A tryptophan, with its broad indole ring, lies on a β-strand of the target, a DUF3726 domain-containing protein from Enterovibrio. The surrounding site mixes hydrophobic, polar and charged residues, and the candidate partner is an 82-residue helical minibinder. Every structure and outcome here comes from computational prediction, not from an assay.

Target sequence: MFVSHNELVTLCAKAFESLQKHCGESDAIANMVVELEMAGLGGVANFVAALQFLDEERKPVSPSIVIDLNHVEADLHGTSLLCHFPALLDVTIEQLISAKSARLTIHQCSNRHFAFGELVKLSGKGISVRMTWCNDKVPLGVEYIHNAGRRYPDIYFGDNQDIGVHDVEIELSLVPFIMDDASLSPDISAEMQAISFQRAWECGIEVDEAHWLTMKAFASRGLVENSEQSQRGAGE

Starting binder: MSAEELKEKIIEVLEEAAEDAEDDDDDDIDLKNAVGKFKFAAGQFSDAESILYILKKYLPSILKKLGDEYQDELFEIIEESK

Predicted complex (target, then binder):
């Protein structure tokens, strides 16, 4: 089915609000999902899985955060990056005040793809980004290079980076990242992401009907719970 | 043909070819790696142009080992997507 950008952002925000997690701004979370979807990187499918995971999660342990100079290291204890990434990124950006670079290491997290939605905005602020993670099957390594002034990153598949399969490494720099091997071409190019964005903007966003109905089911829960919280006895 | 149907047909041909490949030489390993990368990248996209663009990236590695029957089938699927 095809939906507008506004329809999707609104539904994602309401679906997340229904969980009452108190661990992030619903508008920021919806933006991360829709940024990833507009770039053609499976935002909605990943978000539906994240909603189901977060719904079953009883009481997540708060992130453990250590800051050493320009290195922020966080352990999410197996919970979703979606809830915590904007705050972790803000703390990491603060390290750039006194340095040309900063590093964010996140351990034991799920939904690493959503980092894209916040990272993609940094290029307009003069910040270049390198993000890497590993998988337990091909492609064993994923590398995201997004230098300042570019609209979208180039994404490269490679070998295992000896990073945990539930970990992610992010480098922020005021200086562009230079590829060691200029003959390498990206596996998912910035141009592919730009084409996906343009098509979705002109033609609407194609969303799987089952995913849409799942998000609507979550959003409807929030409406009932919100009504009970503010006006007991409104009934549904 | 829908983009989802195109993706499924391409993946089916490539997976069947990868399963028929022995793990005896580098070309068999290269084929299986290319199929894995294609599935991961193309799985993110829902439009035929993006799916075919991603396929083009991995075609050199795929074609090194892909037999004539699988090549004919793959190109027939591409033609039907137009």
């Amino acid at each position: 089915m095809f939906v507008s950008h506004n329809e999707l952002v609104t539904l994602c925000a309401k679906a997340f609000e229904s969980l009452q997690k108190h661990c992030g701004e619903s508008d920021a979370i919806a933006n991360m999902v829709v940024e990833l979807e507009m770039a053609g990187l499976g935002g909605v499918a990943n978000f539906v899985a994240a909603l189901q995971f977060l719904d079953e999660e009883r009481k997540p342990v708060s992130p453990s955060i250590v800051i050493d100079l320009n290195h922020v290291e966080a352990d999410l204890h197996g919970t979703s990056l979606l809830c915590h990434f904007p705050a972790l990124l803000d703390v990491t950006i603060e390290q750039l005040i006194s340095a040309k670079s900063a590093r964010l290491t996140i351990h034991q997290c799920s939904n690493r793809h959503f980092a894209f939605g916040e990272l993609v905005k940094l290029s307009g602020k003069g910040i270049s980004v390198r993000m890497t993670w590993c998988n337990d099957k091909v492609p064993l390594g994923v590398e995201y290079i997004h230098n300042a002034g570019r609209r979208y990153p180039d994404i490269y598949f490679g070998d295992n980076q000896d990073i945990g399969v539930h970990d992610v490494e992010i480098e922020l720099s005021l200086v562009p990242f230079i590829m060691d091997d200029a003959s390498l071409s990206p596996d998912i190019s910035a141009e592919m992401q730009a084409i996906s964005f343009q098509r979705a903007w002109e033609c609407g966003i194609e969303v799987d009907e089952a995913h849409w109905l799942t998000m609507k089911a979550f959003a409807s829960r929030g409406l009932v719970e919100n009504s009970e919280q503010s006006q007991r006895g409104a009934g549904e | 043909m829908s983009a989802e149907e195109l993706k499924e047909k391409i993946i089916e041909v490539l997976e069947e070819a990868a399963e028929d490949a022995e793990d005896d030489d580098d070309d068999d390993i290269d084929l299986k790696n290319a199929v894995g990368k294609f599935k991961f990248a193309a799985g993110q996209f829902s439009d035929a142009e993006s799916i075919l663009y991603i396929l083009k990236k991995y075609l050199p590695s795929i074609l090194k080992k892909l037999g004539d029957e699988y090549q004919d089938e793959l190109f027939e699927i591409i033609e039907e997507s137009k």

Each trial makes one or more swaps in the binder and is compared with the parent sequence, the best design up to that point.

The first trial pairs p.Lys37Trp in helix 2 with p.Ser50Tyr in helix 3, and the predicted hold on the target is looser. Both swaps put bulky aromatics in place of polar side chains. Neither the starting binder nor the variant docks reliably, so no contact explains the loss.

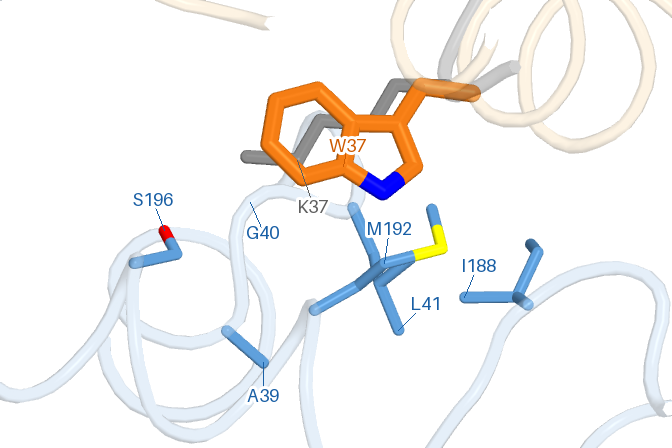
Binder swap p.Lys37Trp (old side chain gray, new orange), with the old binder laid onto the new pose near target Leu41, Ile188 and Met192 (blue). In every panel, a dashed line is a polar contact in that particular model; some don't hold up in repeat predictions, and the text doesn't count them.

Bearing p.Gln44Arg in helix 2 and p.Ile62Val in helix 3, the binder is expected to bind less strongly. One swap adds positive charge and the other trims a methyl group, but the binding mode remains undefined.

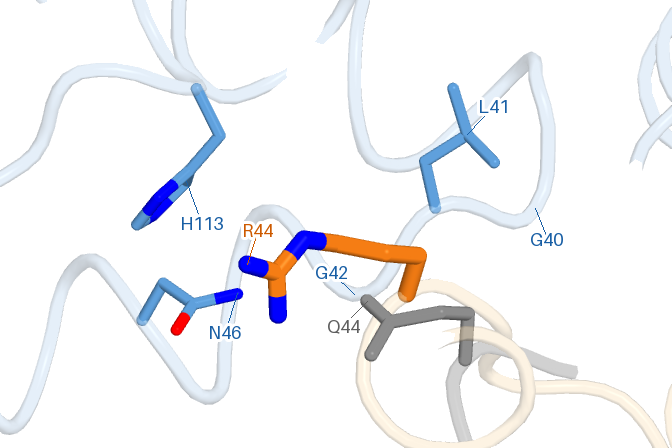
Binder swap p.Gln44Arg near target Gly42, Asn46 and His113.

Compared with the parent sequence, p.Phe40Gln is predicted to reduce affinity. Helix 2 trades an aromatic ring for a flexible amide, possibly giving up useful hydrophobic surface, though no dependable complex shows this.

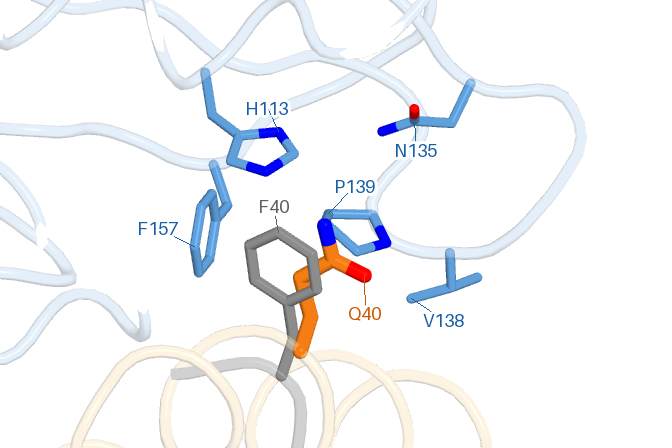
Binder swap p.Phe40Gln near target Asn135, Pro139 and Phe157.

With p.Asn33Glu and p.Gln44Val, modelled binding suffers. Helix 2 gains an acid and a β-branched residue, a shape that helices generally disfavor. Docking stays uncertain, and neither swap can be blamed alone.

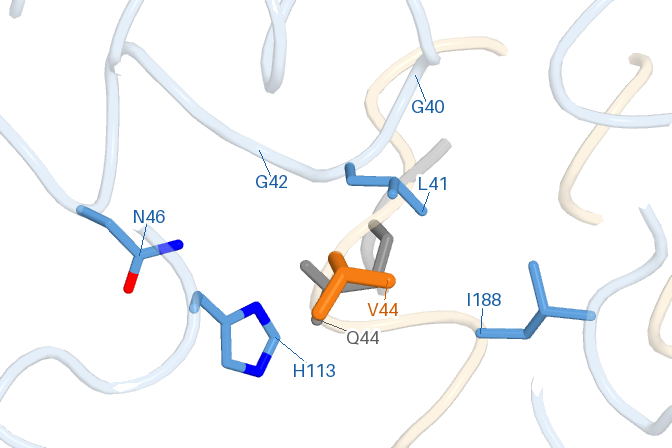
Binder swap p.Gln44Val near target Leu41, Gly42 and His113.

Placing p.Ser46Pro and p.Tyr53Asn on the binder sends predicted binding down. Proline stiffens the loop between helices 2 and 3 and removes a backbone NH, while asparagine replaces a ring on helix 3. Their effects cannot be separated.

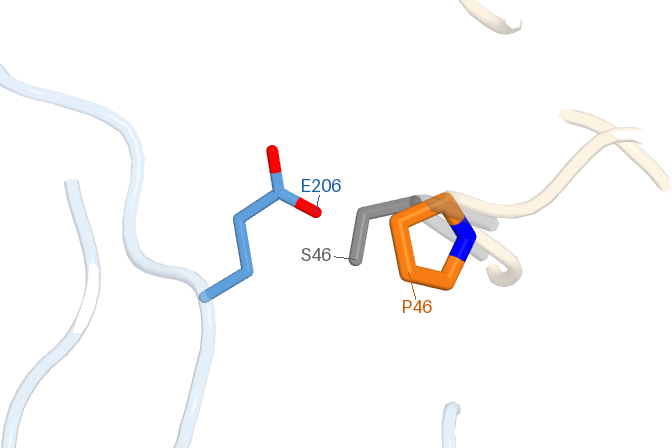
Binder swap p.Ser46Pro near target Glu206.

In the p.Ala41Tyr trial, computed binding deteriorates. A methyl group on helix 2 becomes a large phenolic side chain; crowding is conceivable, but the binder's placement is too uncertain to tell.

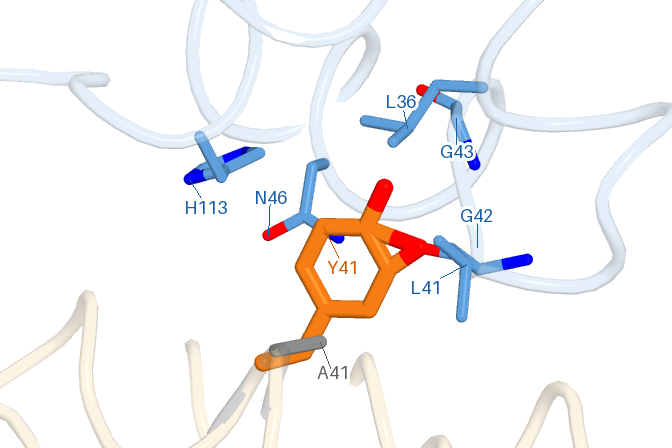
Binder swap p.Ala41Tyr, with the old binder laid onto the new pose near target Leu41, Asn46 and His113.

Judged against the parent sequence, the variant with p.Gly36Trp and p.Ile54Ala has a looser predicted hold. Helix 2 gains bulk and helix 3 loses it, again without a trustworthy interface to interpret.

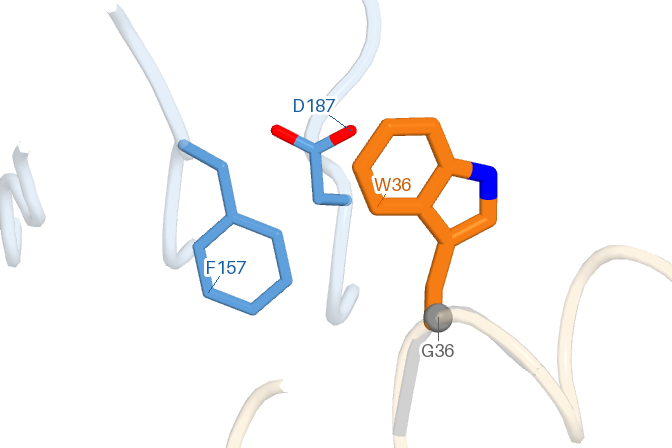
Binder swap p.Gly36Trp, with the old binder laid onto the new pose near target Phe157 and Asp187.

Carrying p.Phe40Met and p.Phe45Ile, the binder is modelled to bind less strongly. Aromatic rings in helix 2 and the following loop give way to other hydrophobic side chains, and no settled orientation emerges.

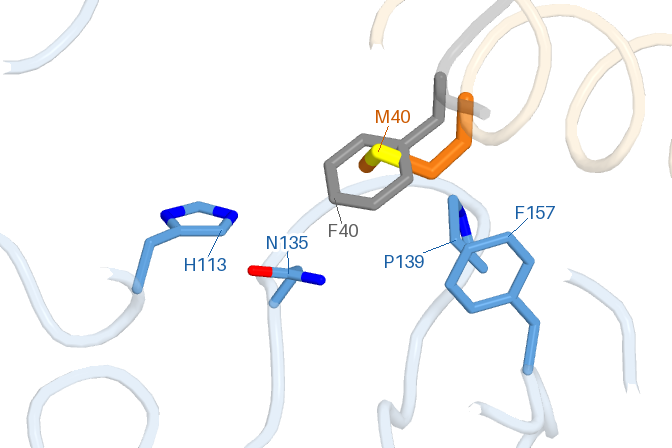
Binder swap p.Phe40Met near target His113, Pro139 and Phe157.

The loop swap p.Asp47Thr is predicted to lower affinity. It exchanges a carboxylate for a neutral, branched side chain, with no reliable contacts to account for the result. The starting binder is still the parent sequence.

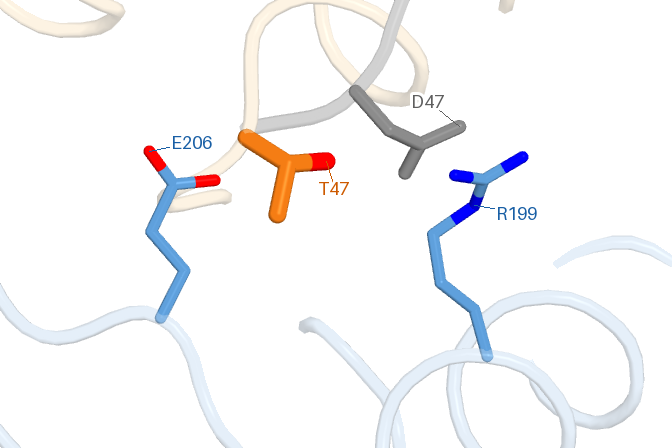
Binder swap p.Asp47Thr near target Arg199 and Glu206.

With p.Phe45Leu and p.Glu49Asp, predicted binding improves, and both swaps are carried forward. The binder now adopts a well-defined pose. Its loop residue Leu45 rests against target Met192, a match of nonpolar side chains, while Asp49 on helix 3 forms a salt bridge with target Arg199. The smaller residues may fit this target helix better, although the trial isolates neither.

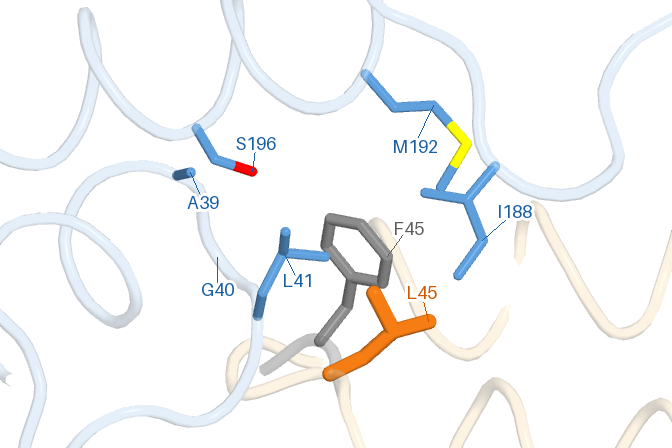
Binder swap p.Phe45Leu near target Leu41, Ile188 and Met192.

Introducing p.Phe40Tyr sends computed binding up, and the swap is kept. In the parent sequence, Phe40 nestles among target Trp133, Pro139, Val142 and Phe157. Tyrosine retains the packing against the proline, valine and phenylalanine, adds target Asn135, and now hydrogen-bonds to Trp133. The gain plausibly comes from keeping a ring in a hydrophobic patch while offering the indole a polar partner.

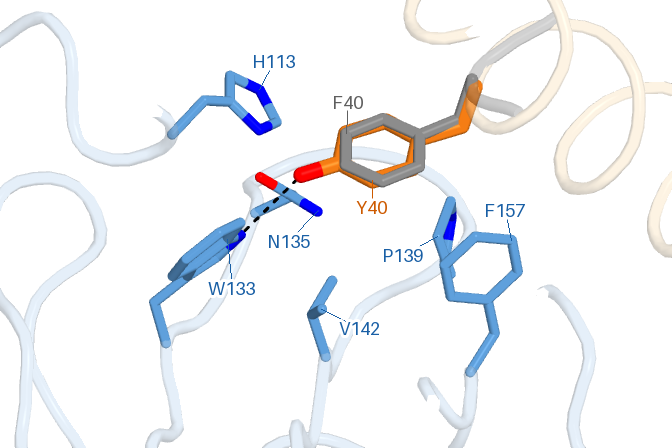
Binder swap p.Phe40Tyr near target Trp133, Asn135, Pro139, Val142 and Phe157.

Against this parent sequence, the p.Ala41Phe variant's predicted hold is far looser, and it is dropped. Ala41 on helix 2 fits against target Phe157 and Ile188; with phenylalanine there, the binder no longer docks convincingly. The ring probably needs more room than this spot allows.

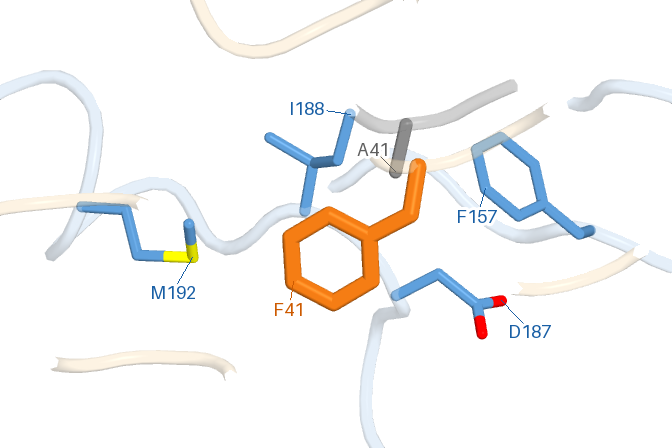
Binder swap p.Ala41Phe, with the variant laid onto the earlier pose near target Phe157 and Ile188.

Bearing p.Lys57Leu, the binder is expected to bind with about the same strength. Lys57 on helix 3 hydrogen-bonds to target Ser185 and the backbone of Pro186, and lies against Asp187. Leucine keeps only the Asp187 contact, suggesting that these bonds to the target loop add little net benefit. The parent sequence retains lysine.

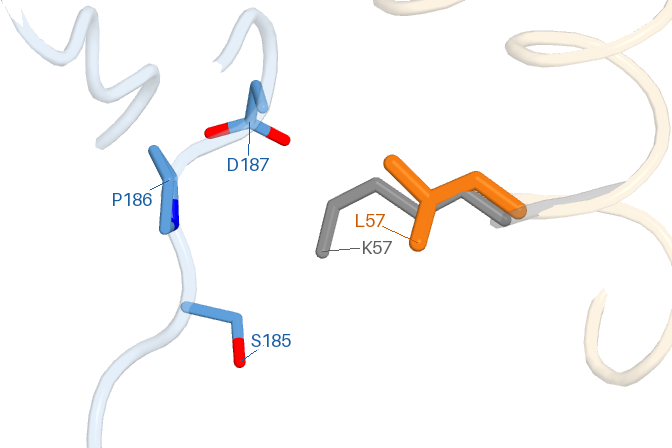
Binder swap p.Lys57Leu near target Ser185, Pro186 and Asp187.

Relative to the parent sequence, p.Ala41Gly is predicted to enhance affinity, and it is adopted. Glycine only grazes target Phe157 and Ile188, where alanine packs. Elsewhere, binder Glu4 loses contact with target Asp208, and binder Lys57 loses its bond to the target's Pro186 backbone. These losses do not explain a gain. Relief of crowding is one inference, consistent with the poorer showing of tyrosine and phenylalanine here.

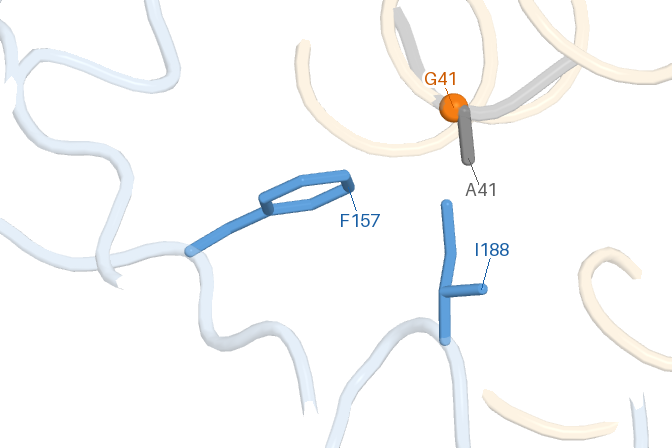
Binder swap p.Ala41Gly near target Phe157 and Ile188.

With the loop swaps p.Ser46Asn and p.Asp47Asn, modelled binding improves, and both are retained. Binder Ser46 hydrogen-bonds to target Glu37 and pairs backbone to backbone with target Gly40. Asparagine preserves these bonds, also reaches the Glu37 backbone, and packs against both residues. Next door, the salt bridge from binder Asp47 to target Arg199 gives way to hydrogen bonds with target Ser196 and Arg199. Amides both donate and accept hydrogen bonds, which may suit this polar surface, but neither swap earns the credit alone.

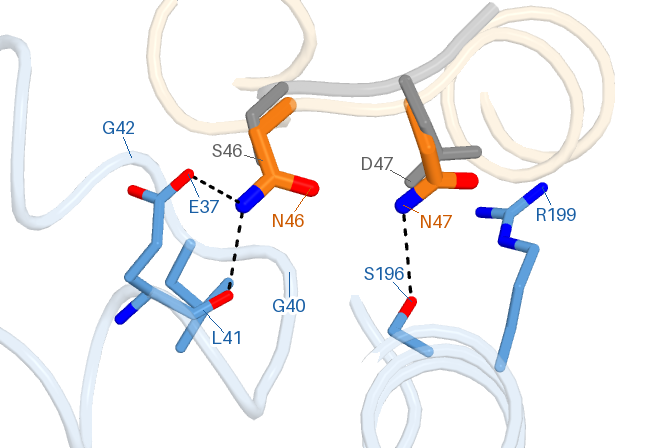
Binder swaps p.Ser46Asn and p.Asp47Asn near target Glu37, Gly40, Ser196 and Arg199.

The best design overall combines p.Phe40Tyr, p.Ala41Gly, p.Phe45Leu, p.Ser46Asn, p.Asp47Asn and p.Glu49Asp. It is predicted to bind far better than the starting binder, through a confidently modelled interface.

Final binder: MSAEELKEKIIEVLEEAAEDAEDDDDDDIDLKNAVGKFKYGAGQLNNADSILYILKKYLPSILKKLGDEYQDELFEIIEESK

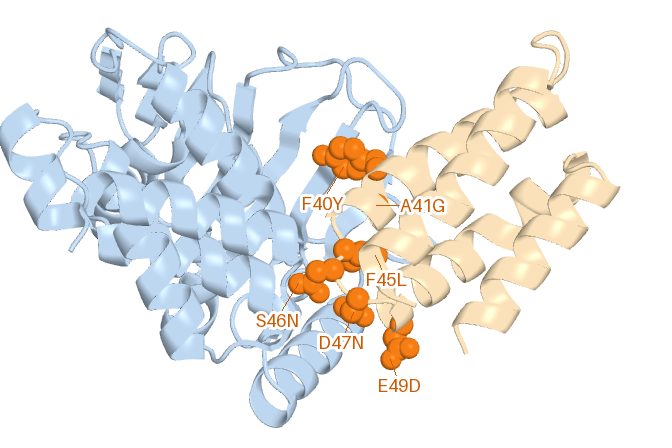
The final complex, with the target pale blue, the binder pale orange and side chains that differ from the start as orange spheres.

For this target, the predictions favor a binder that presents helix 2, helix 3 and the loop between them. On helix 2, they prefer tyrosine at position 40, bonding to target Trp133 and packing against Pro139, Val142 and Phe157, with glycine beside it at 41. Binder Lys37 also leans on Phe157, and Gln44 bonds to target His113 and the Gly42 backbone.

Beyond that helix, the favored set is leucine at 45 against target Met192, asparagines at 46 and 47 for target Glu37, Gly40, Ser196 and Arg199, and aspartate at 49 opposite Arg199, though all of these are tested only in pairs. Binder Ser50, Tyr53 and Tyr58 meet target Ser196, Met192 and Asp187 respectively, while position 57 accepts lysine or leucine. The predictions argue against removing the aromatic ring at binder position 40 and, most strongly, against placing a bulky ring at 41.